# Mutating a nanobody against a DUF6504 protein

The target is a DUF6504 domain-containing protein from a Microbacteriaceae bacterium, and the sequence used may be just one domain of it.

Target sequence: MGRIDEAVAVLVDHEGAPTLFRWREKDYQVSSRPVRWFARAEWWAGERAHRGIGSGVLEVEMWRFLATADGSKTSFELLHNSAANSWKLLRRFE

Starting nanobody: QVQLQESGGGLVQSGGSLRLSCAASRNIGKFSRLGWYRQAPGNQRELVASITWNGRTDYVDSVKGRFTISRDIAENTVYLQMNSLNPEDTAVYYCKGDNLSGVTVKEYWGKGTQVTVSS

This is the structural model for those sequences.
């Protein structure tokens, strides 16, 4: 399964964790406690191939959780760019 | 265009209760999320409580157990029941609607209603 890499609209709770997102005309309700981590902004940032290895250069906020749209639970990974206040769906897991 | 109108604010003594209402000009069942925010003088507007289209609620820690958000889809109204009020709850309270639209979130705000809690 290839990388998805699509912009999505996301609503977050008071702690900043995803609660709802829309992807390809469907609304997905987050149904597990989201896990957050920070990752290097490598190939998915589009620019990192030209950077040397360096801590803190481009770390992006990553989220993984289960969500449902039609009764089926699917695992999703989202990238959050806090500076731009934007979100991308990176992967879907079955 | 959606219009949101708050009511139910006022002056209440510490320990008291108020119920805020937010009437919408359109079917509130089509909002992805509805919520209440508040802004005290000198502070930024903060989330108080929200409810999603399928009924999931979220509350800021300072109001958990005291405030309850609910909605009545047939009446196009969302409510905030505020119990055990204290002076720190004094603020202008705003109703907000959110719609997920394409890759963006459209936001709709009410004009606010003042809540003042005296000691």
């Amino acid at each position: 399964m290839g990388r998805i890499d699509e912009a999505v609209a996301v609503l977050v709770d008071h702690e900043g964790a995803p609660t709802l997102f829309r992807w390809r005309e469907k609304d997905y309700q987050v149904s597990s406690r989201p896990v957050r981590w920070f990752a290097r902004a490598e190939w998915w940032a589009g620019e990192r191939a030209h950077r040397g290895i360096g801590s803190g250069v481009l770390e992006v906020e990553m989220w993984r959780f289960l969500a449902t749209a039609d009764g089926s639970k699917t695992s999703f990974e989202l990238l959050h760019n806090s500076a731009a206040n934007s979100w991308k769906l990176l992967r879907r897991f079955e | 265009q959606v219009q949101l109108q708050e009511s139910g604010g006022g002056l209440v003594q510490s320990g008291g209760s108020l119920r805020l209402s937010c009437a919408a000009s359109r079917n509130i069942g089509k909002f992805s999320r509805l919520g209440w925010y508040r802004q005290a003088p000198g502070n930024q507007r903060e989330l108080v409580a929200s409810i999603t289209w399928n009924g999931r609620t979220d509350y800021v820690d300072s109001v958990k157990g005291r405030f309850t958000i609910s909605r009545d889809i047939a009446e196009n109204t969302v409510y905030l029941q505020m119990n055990s009020l204290n002076p720190e709850d004094t603020a202008v309270y705003y109703c907000k609607g959110d719609n997920l639209s394409g890759v963006t979130v459209k936001e709709y705000w009410g004009k606010g209603t003042q809540v003042t809690v005296s000691s």

The site consists of strand residues within Ala7–Val12, Thr19–Arg22 and Asp27–Val30, together with loop residues including Asp13 and His14. Numbering runs sequentially along each chain and follows no antibody scheme. Residues named here belong to the target if numbered 30 or below, and otherwise to the binder. All structures and binding effects that follow are predicted by computation, and none has been measured.

Round 1. R33E/V105L alters two residues that pack on the target's Leu11: Arg33 in CDR1, which also hydrogen-bonds to the Val12 backbone, and Val105 in CDR3. By the model, the variant is far less likely to bind than the starting design, which is retained. No reliable pose emerges. A negative charge near Asp13 may be unwelcome, but either mutation could be responsible.

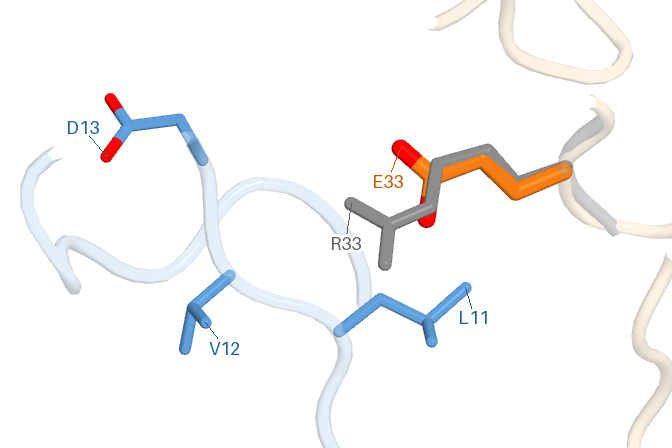
R33E overlaid on the earlier pose near Leu11, Val12 and Asp13, with the old side chain gray, the new one orange and target residues blue. Only one of the repeated predictions is pictured each time, with dashes for its possible hydrogen bonds; the text follows the consensus of the predictions, so the two can differ.

Round 2. D98N/L100I changes CDR3, where Asp98 rests on Leu11 and Leu100 contacts Ala9, Leu11, Phe21 and Arg22, also hydrogen-bonding to Arg22 through its backbone. Predicted binding becomes far less likely, and the pair is dropped. The binder cannot be placed with confidence, and the effects of lost charge and altered branching cannot be separated.

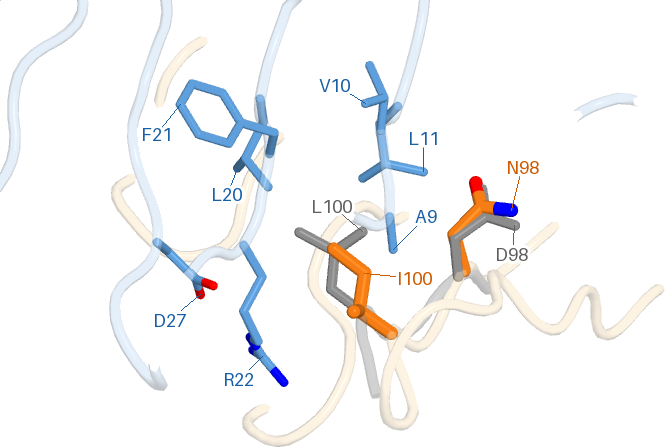
D98N/L100I with the target's Ala9, Leu11, Phe21 and Arg22.

Round 3. L100F puts an aromatic ring in place of that same leucine. The model rates this variant more likely to bind, and it becomes the best design so far. Phe100 keeps the leucine's contacts and adds Val10, Leu20 and Asp27, while Thr52 gains a hydrogen bond to Gln29. The broad ring probably covers this largely nonpolar strand surface more fully.

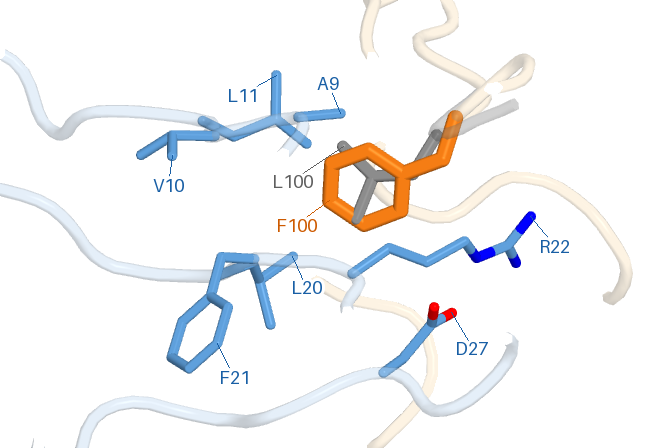
L100F among the target's Ala9, Val10, Leu11, Leu20, Phe21, Arg22 and Asp27.

Round 4. D58R/F100P replaces the ring along with Asp58 in CDR2, which lies near Asp13 and hydrogen-bonds to both the side chain and backbone of His14. The result is far less likely to bind, by the model, and is discarded. Its pose is uncertain. Proline lacks the ring's reach and arginine cannot accept hydrogen bonds as aspartate does, so both may contribute.

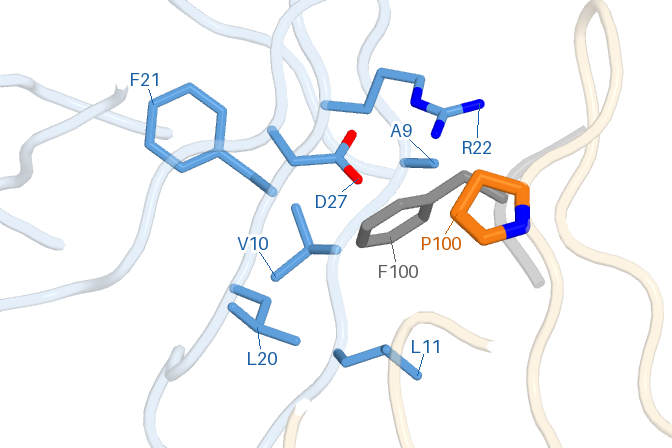
F100P overlaid on the earlier pose, near Ala9, Leu11, Phe21 and Arg22.

Round 5. S32N lengthens a CDR1 serine that only grazes Leu11, Leu20 and Asp27. Binding is more likely, by the model, and the mutation is carried forward. Asn32 hydrogen-bonds to Asp27, presumably because its amide reaches farther than the hydroxyl. This appears to outweigh losing the Thr52 bond to Gln29 and the contact of framework Val60 with His14.

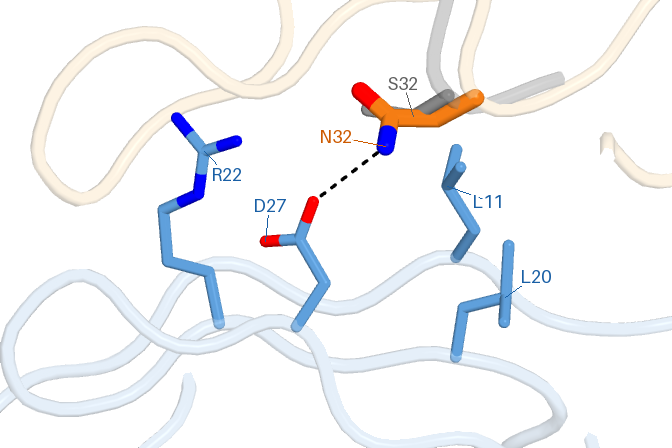
S32N beside the target's Leu11, Leu20, Arg22 and Asp27.

Round 6. T52L/F100Q changes Thr52, a CDR2 residue lying against Leu20, and Phe100, which spans the strands. The model finds the pair far less likely to bind, so neither is kept. No dependable pose is found. A polar amide may suit the nonpolar patch poorly, or leucine may crowd Leu20.

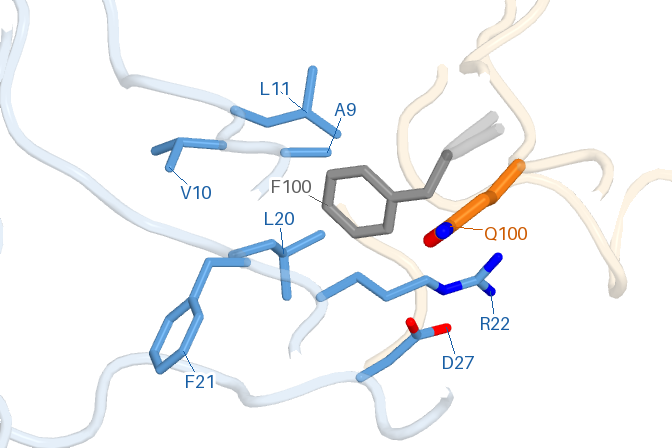
F100Q overlaid on the earlier pose, near Leu11, Leu20, Phe21 and Arg22.

Round 7. R33K/G102Q exchanges the arginine contacting Leu11 and Val12, plus a CDR3 glycine that brushes Ala9 and Arg22. The variant is about as likely to bind, by the model, and is not adopted. Lys33 reproduces the arginine's packing and hydrogen bond, as a similarly long, positive side chain might. Gln102 remains peripheral.

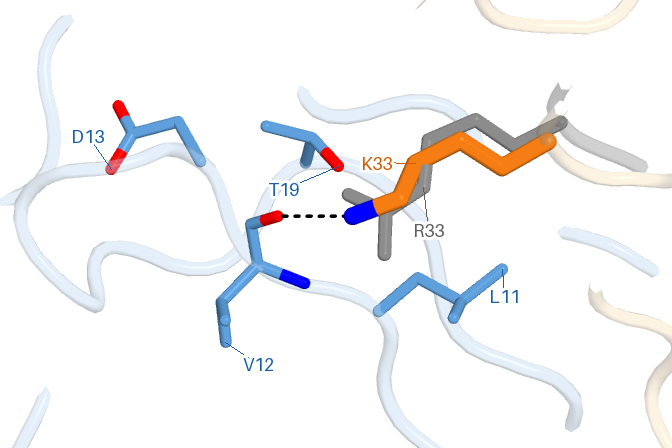
R33K with the target's Leu11, Val12, Asp13 and Thr19.

Round 8. D98E adds a methylene group to the aspartate resting on Leu11. The predicted likelihood of binding hardly moves, and Asp98 stays. Glutamate makes the same contact with the same charge, suggesting some latitude in length.

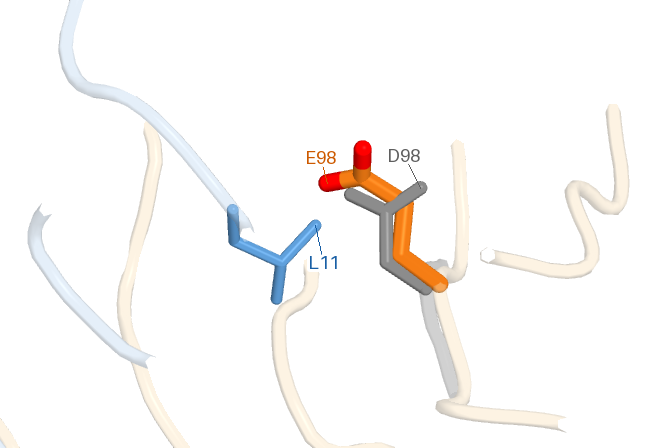
D98E beside the target's Leu11.

Round 9. V103A trims a CDR3 valine that contacts Ala7 and Val8. By the model, binding is neither more nor less likely, and the valine is retained. Alanine reaches both residues, and Val60 regains its His14 contact. The valine's extra bulk seems to add little.

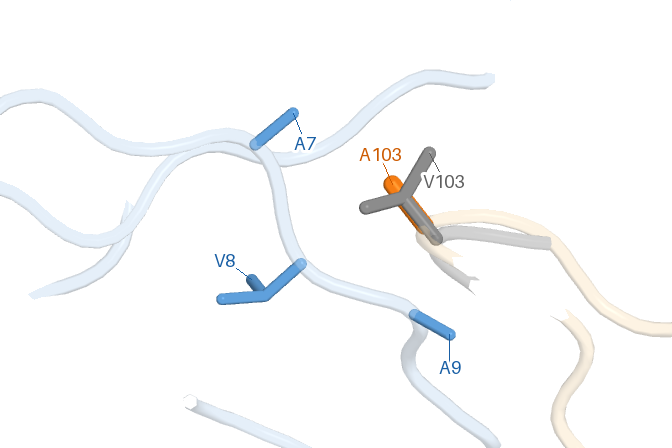
V103A near the target's Ala7, Val8 and Ala9.

Round 10. D58Q substitutes a longer, neutral amide for the aspartate that packs on Asp13 and His14 and hydrogen-bonds to the latter. The model judges it less likely to bind, and it is set aside. Gln58 makes no stable target contact. Trp53 now touches Asp27, but framework Leu47 leaves His14 and Phe100 loses its backbone bond to Arg22. The His14 bonds apparently matter more than relieving any repulsion from Asp13.

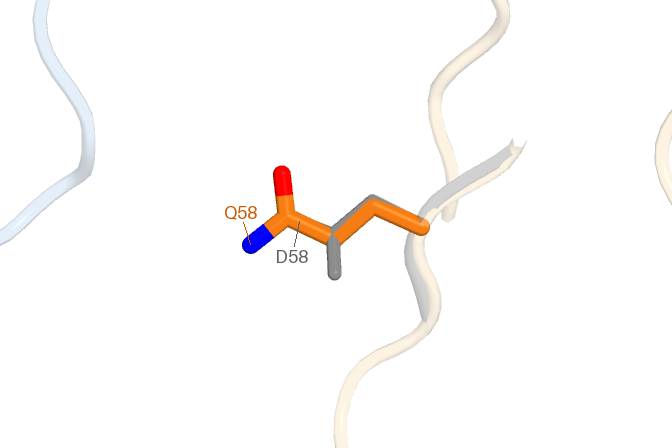
D58Q with the old binder overlaid on the new pose and no target residue close enough to draw.

Round 11. R33M/R56T removes two arginines: Arg33, on Leu11 and Val12, and Arg56 in CDR2, which hydrogen-bonds to Thr19 and the Val30 backbone. This variant is more likely to bind, by the model, and becomes the best design so far. Met33 still packs on Leu11, Thr56 just skims Gln29, and Val60 returns to His14. The arginines' hydrogen bonds disappear, as does the Phe100 bond to Arg22, so the contacts do not readily explain the gain. Methionine may suit nonpolar Leu11, but neither mutation can be credited alone.

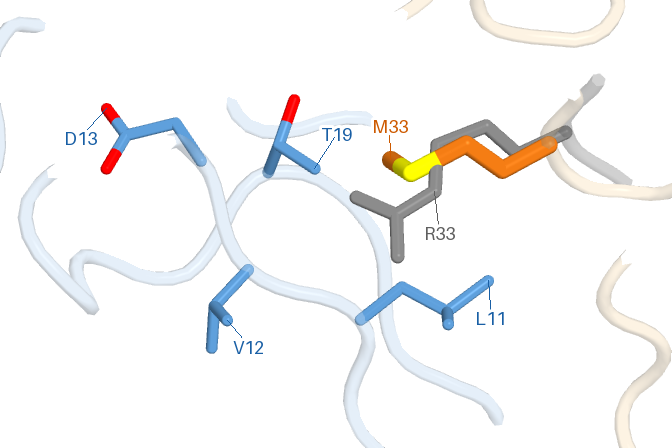
R33M with the target's Leu11, Val12, Asp13 and Thr19.

Round 12. F100I swaps the ring lying across the strands for a branched aliphatic side chain. Binding is predicted to be less likely, so Phe100 remains. Ile100 contacts only Ala9, Leu11 and Arg22, though the backbone bond to Arg22 returns. In CDR2, Thr52 leaves Leu20 and takes over from Asn54 in bonding to Gln29, while Trp53 meets Asp27 and Thr56 packs on Gln29. Hydrophobicity without the ring's breadth seems insufficient.

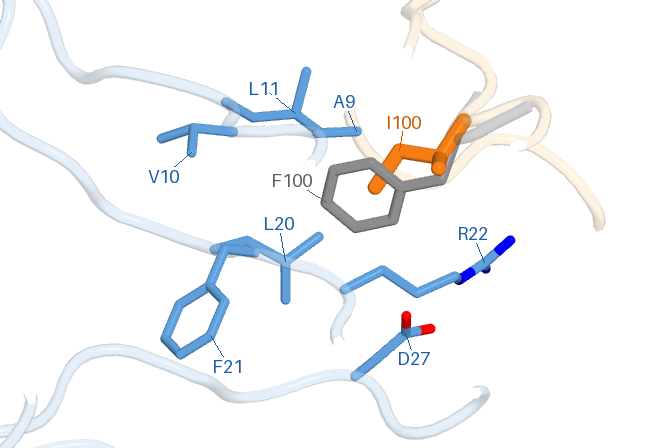
F100I among the target's Ala9, Val10, Leu11, Leu20, Phe21, Arg22 and Asp27.

Round 13. V103A again shortens the valine on Ala7 and Val8, now in the design carrying Met33 and Thr56. The model finds it about equally likely to bind, and it is not taken up. Both contacts persist, so a methyl group appears sufficient here.

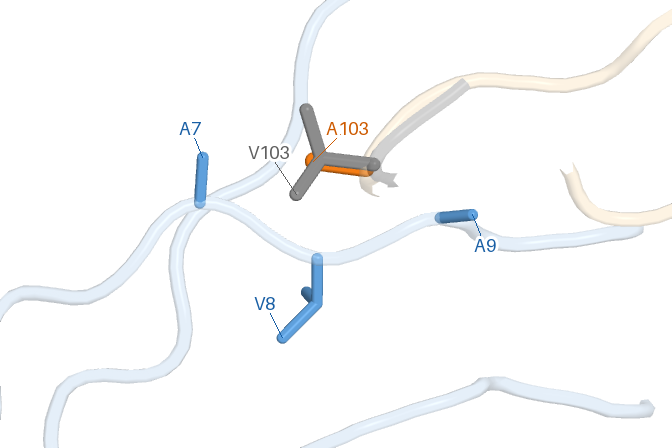
V103A alongside the target's Ala7, Val8 and Ala9.

Round 14. D58Y places a large aromatic residue where aspartate engages Asp13 and His14. By the model, the variant is far less likely to bind, and Asp58 is kept. Tyr58 instead packs on Thr19 and hydrogen-bonds to Gln29, while Thr52 loses Leu20. These new contacts seem a poor substitute for the hold on His14.

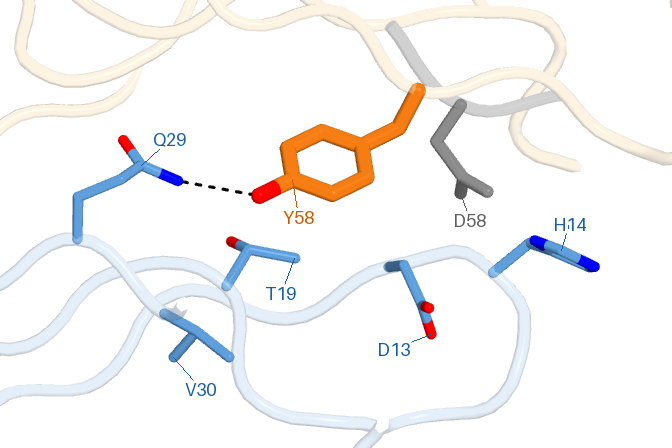
D58Y with the target's Asp13, His14, Thr19, Gln29 and Val30.

Round 15. Y59L/T104Y changes Tyr59 in CDR2, whose backbone hydrogen-bonds to His14, and Thr104 in CDR3, which lightly touches Ala9. Predicted binding is about as likely as before, and the pair is left behind. Leu59 only grazes His14 and Tyr104 only grazes Ala9, suggesting that neither side chain carries much of the interface.

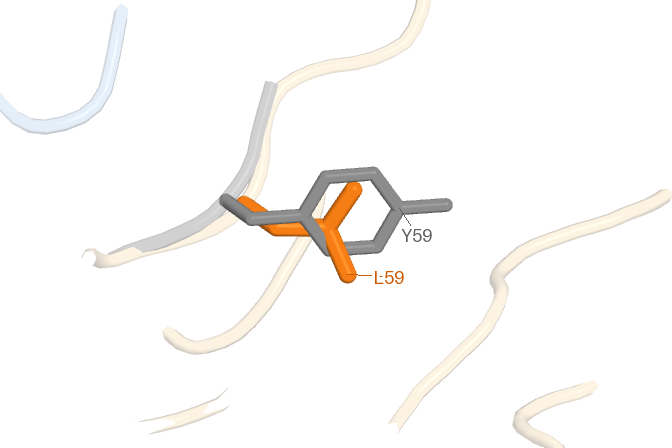
Y59L, with no target residue near enough to draw.

Round 16. D98E revisits the aspartate on Leu11 in the current background. The variant is no more or less likely to bind, by the model, so Asp98 stays. Glu98 again preserves the contact, and the two acids look interchangeable.

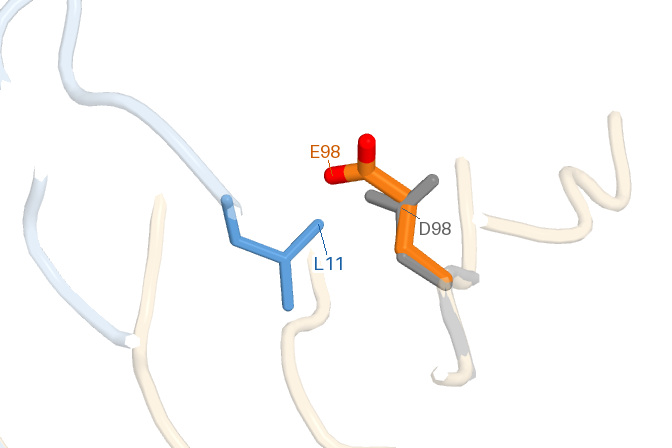
D98E next to the target's Leu11.

Round 17. N54H replaces a CDR2 asparagine that hydrogen-bonds to Gln29. The modelled likelihood of binding is essentially unchanged, and Asn54 is retained. Histidine keeps the bond and adds packing against Gln29, so its ring nitrogens can probably do the amide's job.

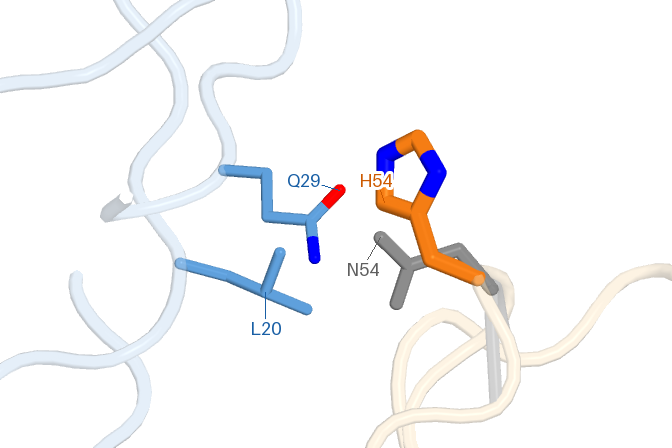
N54H near the target's Leu20 and Gln29.

Round 18. N32I/W53G alters Asn32, the partner of Asp27, and Trp53 in CDR2, which lies against Leu20. The model makes this pair far less likely to bind, and it is dropped. Ile32 packs on Leu11 but cannot form the Asp27 bond, and Gly53 has no lasting contact. Either loss, or both, could explain the decline.

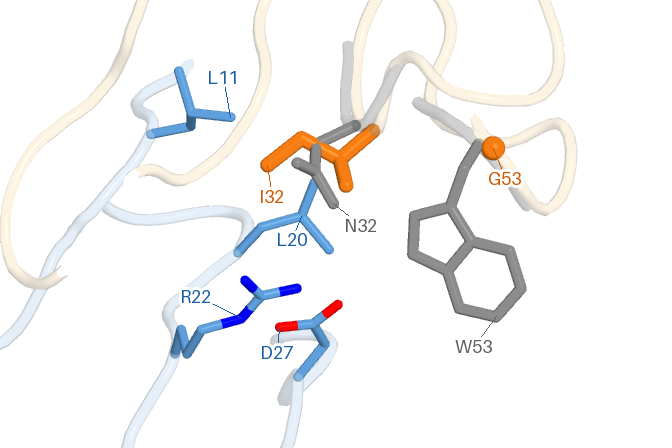
N32I/W53G with the target's Leu11, Leu20, Arg22 and Asp27.

The best design overall comes from round 11 and carries S32N/R33M/R56T/L100F. Its interface is confidently predicted, and by the model it is far more likely to bind than the starting nanobody.

Final sequence: QVQLQESGGGLVQSGGSLRLSCAASRNIGKFNMLGWYRQAPGNQRELVASITWNGTTDYVDSVKGRFTISRDIAENTVYLQMNSLNPEDTAVYYCKGDNFSGVTVKEYWGKGTQVTVSS

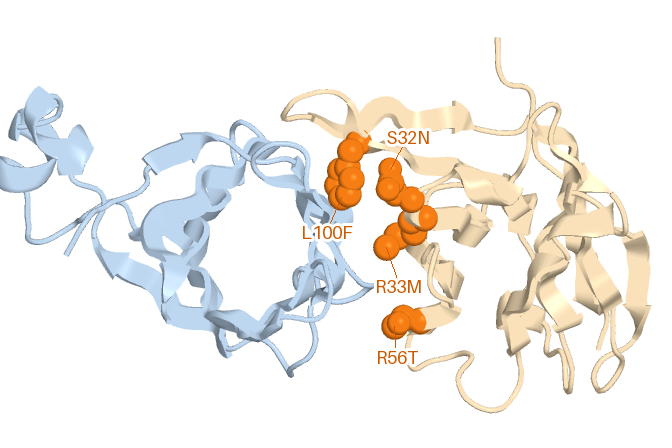
The whole final complex, with the target pale blue, the binder pale orange and side chains that differ from the start as orange spheres.

For this target, the predictions favor a broad aromatic side chain at binder position 100, covering the strands around Leu11, Leu20 and Phe21. Phenylalanine outperforms both leucine and isoleucine there. They also favor aspartate at 58 to hydrogen-bond with His14, despite the neighboring Asp13, and asparagine at 32 to reach Asp27. Methionine at 33, against Leu11, and threonine at 56 are favored as a pair. Thr52 and Trp53 cover Leu20 and are best retained, although neither is tested alone.

There is latitude for asparagine or histidine at 54, either acid at 98, and valine or alanine at 103, and probably some freedom at 59, 102 and 104. The predictions argue against glutamine or tyrosine at 58 and against giving up the ring at 100. With less certainty, because each comes from a double mutant, they also discourage an acid at 33, arginine at 58, a nonpolar residue at 32 and glycine at 53.